Scientist: The target is a rhodanese-like domain-containing protein from Halobaculum salinum: MMNRRVYLQSAGLISTVSLTGCLGESNGEAVNEFGYDTKENAETEVPLLPLEDAIDWHDAGDAVFVDARSRVDFAVGHIEGAVHSPAPDGKDEDDPIAELNMDTRIATYCDIPEELAVQRGSSLIKEGYRHTYALADGFDAWSDAEYPVGYECSCDQGT

The starting binder is: NENKKKKEFLMFKIYKKIIKKFKKILRKIIKKNGIKISEDDFEDIIMEIHKILREIMKKLMNQ

Co-folded model of the target and the binder:
């Protein structure tokens, strides 16, 4: 009788696992290709990007930098080329992230502590942007290192 | 020109500190006077001030 019970459980488990494997899009889980330390937000682990790696990505054009701060903070100064998509869930309308391919490497950032960056990163990972990282050191560290800063903001236009 | 870039960066660093301090002062004044405003309205006020200050800073940089 043991063989019959084991066979039925094995067949059921294999079928269930195979079906789950076939649906293998794992929304809510970051790829974390580089094995960085993580910080949890809303049950999602968000990889923490070191400043030294962030500047390398910026220089190579390998990531979209996402400012998770307020509209005014972005307008005053932001990582050169960054888009504004504030924590927790971005803009209500015309959020620039919606136009990005899900495979895009994304680096969220804010000020220290990195709570807004992790919060925005968590929501992006849940939406399917699995190559999302949060900058560990914040915008002040970027600007203090004299790394490239931009000032362009469509929010400055009065239209 | 390296001197011009250093001047621009120093001015940016000063300006960032000025805006941060101004936001703190304005929040204190609003709270002290019992004024209730939304975060969106607060941001709109600061944005208008930012536009003015940025134009002044640009003018100083072009001297």

Colleague: All structures and effects here are computed predictions and may not reflect real binding.

Scientist: Is predicted binding enhanced by F12Y?

Colleague: No, diminished. In the binder's first helix, Phe12 sits against target Gly77, Phe139, Ser143, Val149 and Tyr151. Tyrosine keeps these neighbours and adds Val76, but binder Lys20 loses its salt bridge to target Asp140. The added hydroxyl may suit this largely nonpolar pocket poorly.

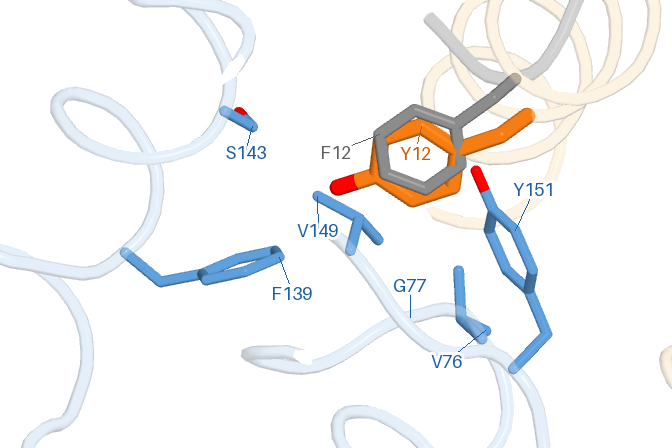
F12Y beside target Phe139, Val149 and Tyr151, with the old side chain gray, the new one orange and target residues blue. In every panel, a dashed line is a polar contact in that particular model; the text follows the consensus of the predictions, so the two can differ.

Scientist: Is the predicted effect of Y15E on affinity positive, negative, or null?

Colleague: Strongly positive, and it becomes the baseline. Binder Tyr15 rests on target Val76, which glutamate only grazes. Binder Arg54 gains a hydrogen bond to that valine's backbone, though Lys16 and Lys20 lose polar contacts. Perhaps removing the ring lets the helices settle better.

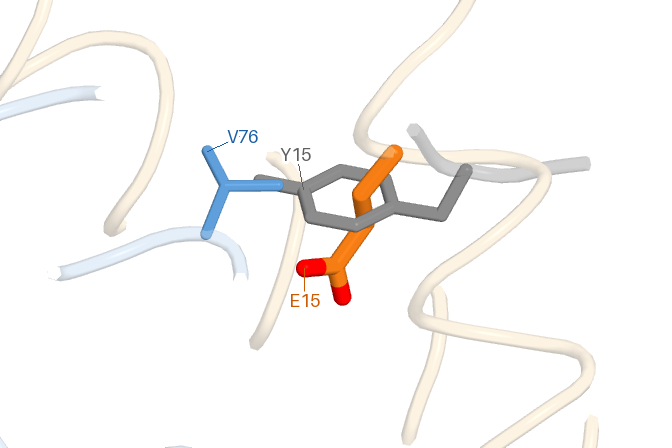
Y15E near target Val76.

Scientist: Verdict on D44N+I46D?

Colleague: Predicted to be severely detrimental, with no reliable bound arrangement. In the baseline's second helix, Asp44 pairs with target Arg71 and Ile46 leans on target Val72. Removing the first charge and placing another beside a nonpolar side chain could both hurt.

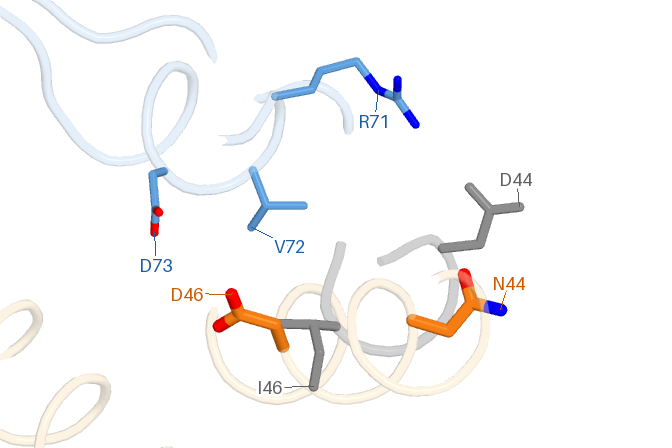
D44N+I46D by target Arg71, Val72 and Asp73.

Scientist: Assess whether F12M+E15P+I19Y damages binding.

Colleague: It does; predicted binding suffers badly, and the binder's placement is uncertain. Methionine replaces the pocket's aromatic ring, proline can disrupt the first helix, and tyrosine adds bulk where binder Ile19 meets target Val76. Any of these could be responsible.

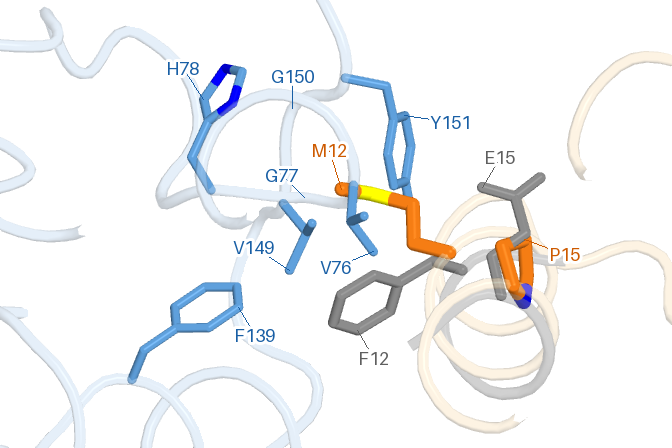
F12M and E15P, laid onto the earlier design's pose, near target Val76, Phe139 and Tyr151.

Scientist: Does K6R weaken binding?

Colleague: No, predicted binding looks unaffected. Binder Lys6 has no steady partner, while arginine reaches target Glu146. That salt bridge seems worth little, perhaps because water competes for it at the interface's edge. The baseline stays.

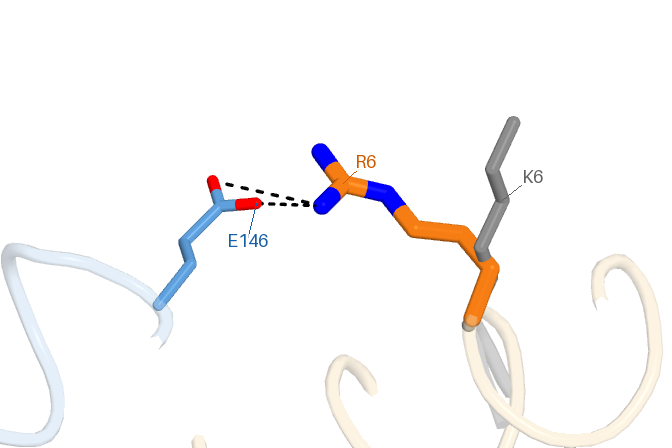
K6R near target Glu146.

Scientist: Is predicted binding enhanced by E8R+K16R?

Colleague: Yes, enhanced, and both edits carry forward. Binder position 8 lies against target Tyr151 before and after. Lys16 pairs only with target Asp140, whereas Arg16 also reaches Asp111, Phe139 and Ser143, despite the like charge of target Arg69 nearby. Binder Lys20 also regains Asp140. Positive charge plausibly suits this acidic target, but neither edit can be credited alone.

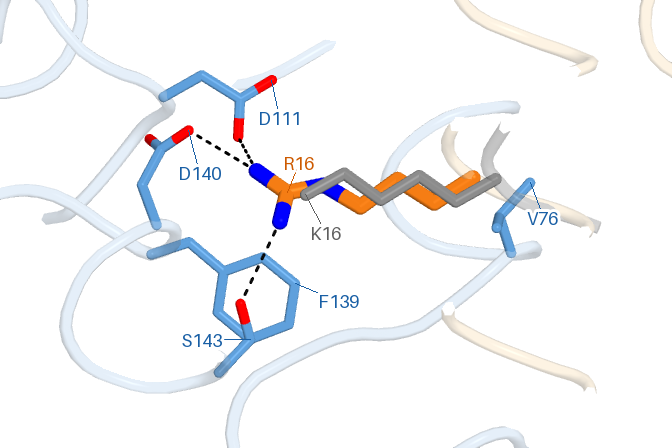
K16R among target Asp111, Phe139, Asp140 and Ser143.

Scientist: Is the predicted effect of K6R+E43Q+I46M positive, negative, or null?

Colleague: Positive, so this is the new baseline. Binder Arg6 again pairs with target Glu146. Gln43 keeps glutamate's contacts with target Arg71 and the Val72 backbone, but drops its hydrogen bond to Ser70. Met46 covers Val72 as isoleucine does, and binder Ile19 joins it. Since K6R alone is neutral earlier, the second-helix edits may matter more.

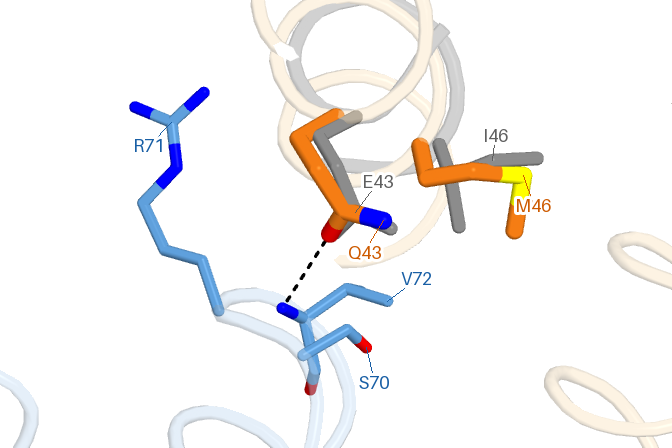
E43Q+I46M by target Ser70, Arg71 and Val72.

Scientist: Verdict on R54K?

Colleague: Predicted neutral, and not kept. Binder Arg54 hydrogen-bonds to the backbone of target Ala75 and Val76, while lysine finds no lasting partner. Those bonds appear dispensable.

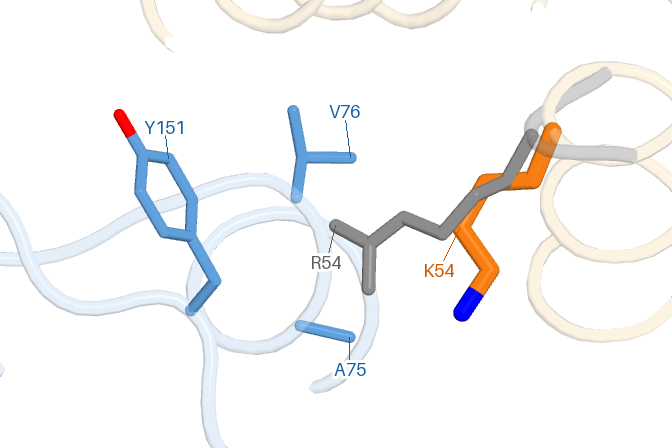
R54K near target Ala75, Val76 and Tyr151.

Scientist: Assess whether K23E+N33K+R54K damages binding.

Colleague: It doesn't; predicted binding is stable, and the baseline stands. Binder Lys23 touches target Val72 and pairs with Asp73, so glutamate brings like charges together. However, binder Lys20 switches from target Asp140 to Asp73, possibly compensating. Position 33 stays out of contact, and Lys54 again lacks arginine's backbone bonds.

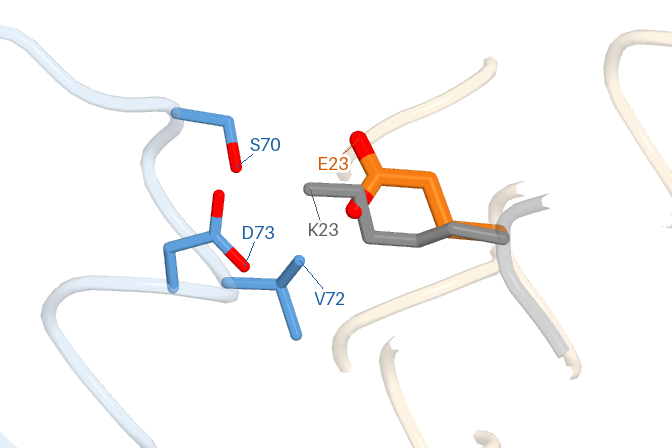
K23E near target Val72 and Asp73.

Scientist: Does R16E+H50A weaken binding?

Colleague: No, predicted binding looks unaffected, and neither edit is kept. Binder Glu16 gives up arginine's salt bridges and faces target Asp140, while Ala50 loses most of histidine's packing on target Ala75 and Val76. Binder Lys13 picks up target Ser143 and Asp144, which may offset this, but the contacts don't fully explain the tolerance.

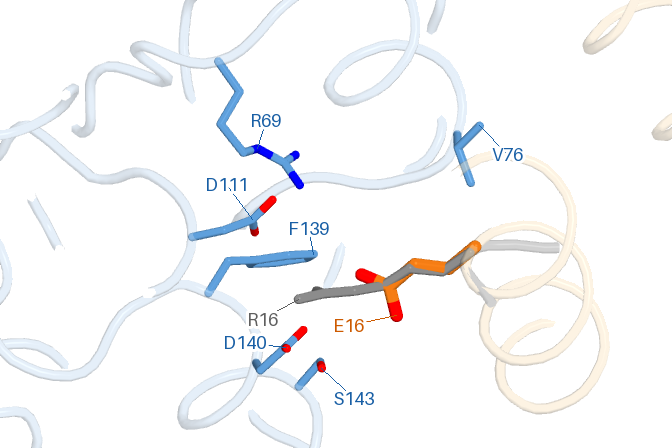
R16E near target Arg69, Asp111 and Asp140.

Scientist: Is predicted binding enhanced by R8I+E15F?

Colleague: No, greatly diminished. Binder Ile8 still touches target Tyr151, and Phe15 puts a ring back on target Val76. Binder Phe12, Asp40 and Arg54 lose contacts with target Ser143, Arg71 and Ala75, respectively. Together with Y15E, this suggests an aromatic at 15 unsettles the fit, though losing Arg8 may contribute.

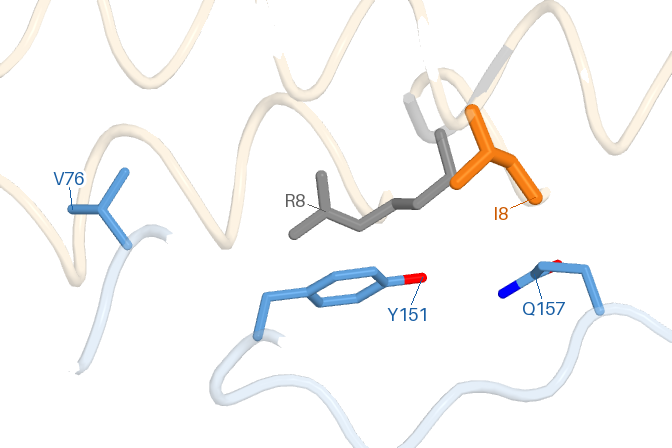
R8I near target Val76 and Tyr151.

Scientist: Is the predicted effect of R16H+M46E+M47A positive, negative, or null?

Colleague: Strongly negative. Binder His16 keeps target Phe139 and hydrogen-bonds to Asp140, but lacks the salt bridges. Glu46 still touches target Val72 and bonds to Ser70, yet brings negative charge near Asp73. Ala47 abandons most of methionine's packing on target Arg71, Val72 and Ala75, and binder Ile19 loses both target valines. Since position 16 tolerates glutamate alongside H50A, I suspect the methionine replacements.

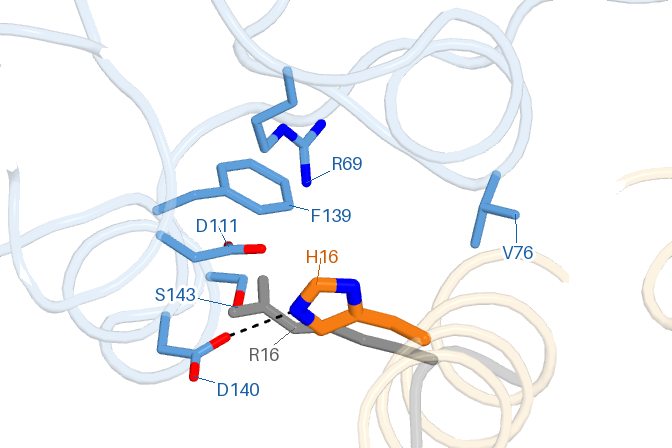
R16H near target Asp111, Phe139 and Asp140.

Scientist: Verdict on K23Q+R54N?

Colleague: Predicted neutral, leaving the baseline in place. Binder Gln23 stays on target Val72 and swaps lysine's salt bridge with Asp73 for a hydrogen bond. Asn54 loses arginine's backbone bonds. Neither position seems to need a positive charge.

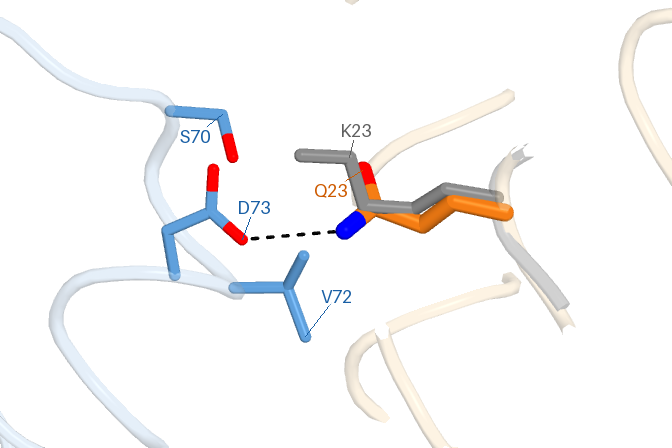
K23Q beside target Val72 and Asp73.

Scientist: Assess whether D44T+M47Y damages binding.

Colleague: It does; predicted binding suffers. Binder Thr44 only brushes target Arg71, losing aspartate's salt bridge, and binder Asp40 loses its backbone bond there too. Tyr47 gains hydrogen bonds to target Ser154 and Cys155 but leaves Val72. The new bonds apparently cannot repay those losses.

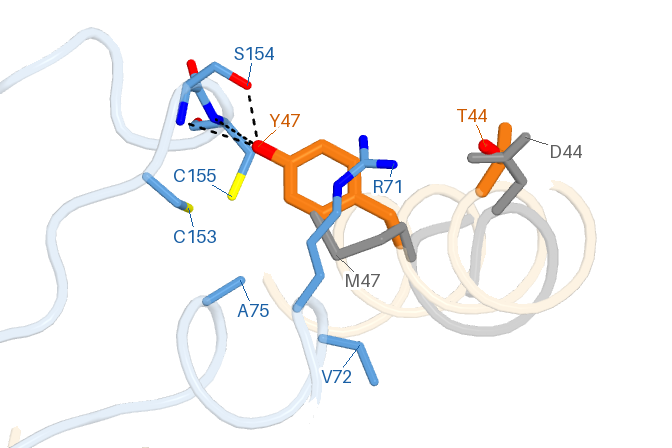
D44T+M47Y near target Arg71, Val72, Ser154 and Cys155.

Scientist: Does R8Y+K23D+M47G weaken binding?

Colleague: Yes, it is predicted to. Binder Tyr8 stays against target Tyr151, while Asp23 loses lysine's hold on target Val72 and Asp73. Gly47 has no side chain to cover target Arg71, Val72 and Ala75, and glycine tends to destabilize helices. With position 23 tolerant elsewhere, that is my main suspect.

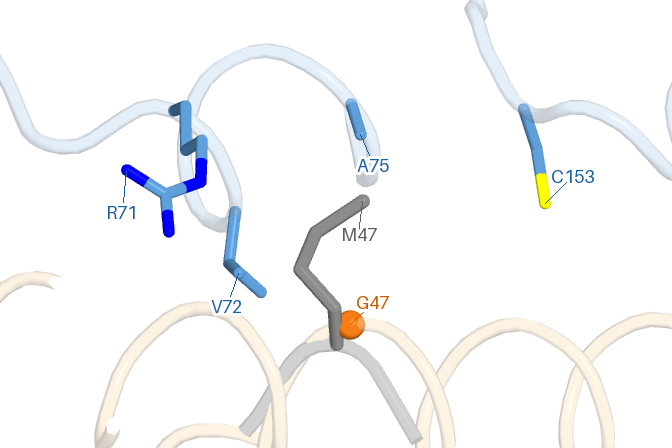
M47G near target Arg71, Val72 and Ala75.

Scientist: Is predicted binding enhanced by F12L+R16L+M47R?

Colleague: No, sharply diminished, and no convincing complex emerges. The binder gives up Phe12's ring in the pocket and Arg16's pairing with target Asp111 and Asp140. Replacing Met47 could also put positive charge next to target Arg71. Their shares can't be separated.

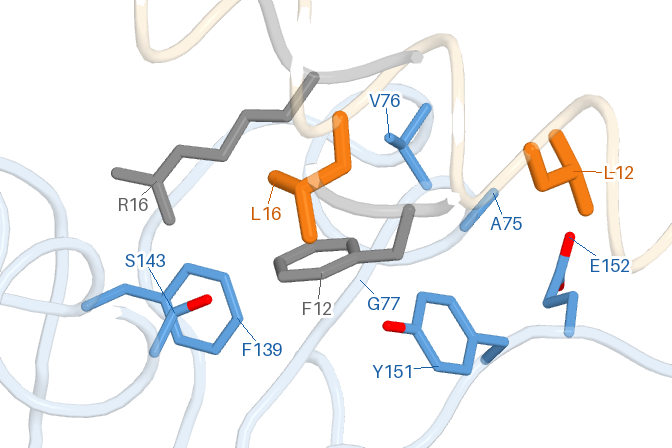
F12L and R16L near target Val76, Phe139, Ser143 and Tyr151.

Scientist: Is the predicted effect of N3L positive, negative, or null?

Colleague: Null, so it isn't kept. Near the start of the binder's first helix, neither asparagine nor leucine makes steady contact with the target.

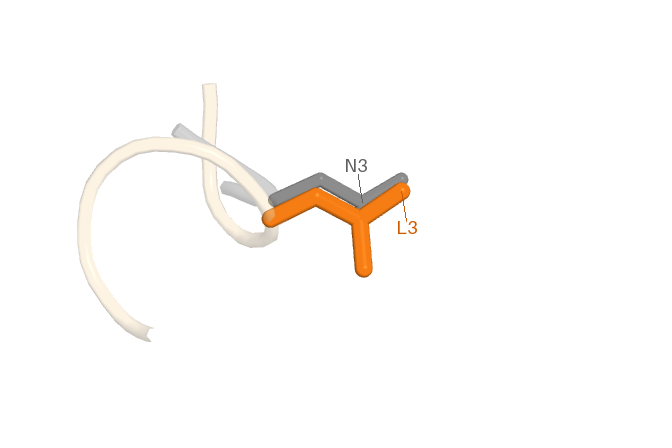
N3L, with no target residue close enough to be drawn.

Scientist: Verdict on F9L+K13Q+D44N?

Colleague: Predicted to be highly detrimental. Binder Phe9 lies against target Glu146, whereas leucine just skims Tyr151. Position 13 has no steady partner either way. Asn44 reduces the salt bridge with target Arg71 to a hydrogen bond, and binder Arg6 and Arg16 lose target Glu146 and Asp111. Every variant replacing Asp44 fares worse, which suggests its charge matters, although it never changes alone.

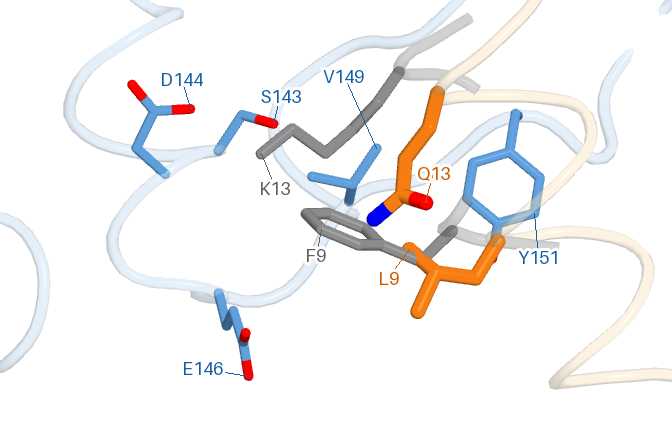
F9L and K13Q near target Asp144, Glu146 and Tyr151.

Scientist: Which design is best overall?

Colleague: The baseline from round seven, carrying K6R+E8R+Y15E+K16R+E43Q+I46M, is predicted to bind far better than the start: NENKKRKRFLMFKIERKIIKKFKKILRKIIKKNGIKISEDDFQDIMMEIHKILREIMKKLMNQ

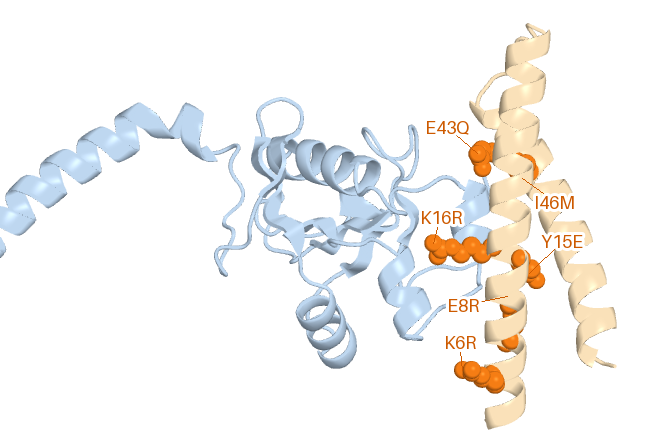
The whole final complex, with the target pale blue, the binder pale orange and side chains that differ from the start as orange spheres.

Scientist: What does this target want from a binder?

Colleague: The predictions favor nonpolar packing bordered by complementary charges. Binder position 12 does best as phenylalanine, in the pocket formed by target Phe139, Val149 and Tyr151; even tyrosine is worse. At 15, glutamate is strongly favored over tyrosine, probably because a ring crowds target Val76.

With less certainty, since these edits come in groups, they favor hydrophobic binder side chains at 19, 46 and 47 over target Val72, Ala75 and Val76, plus phenylalanine at 9 and aspartate at 44 facing target Arg71. Arginines at 8 and 16 and glutamine at 43 accompany gains, though Arg16 appears replaceable, and binder positions 3, 6, 23, 33, 50 and 54 tolerate the changes seen in the neutral rounds. The predictions argue against aromatics or proline at 15, acids at 46, very small residues at 47 and removing the charge at 44.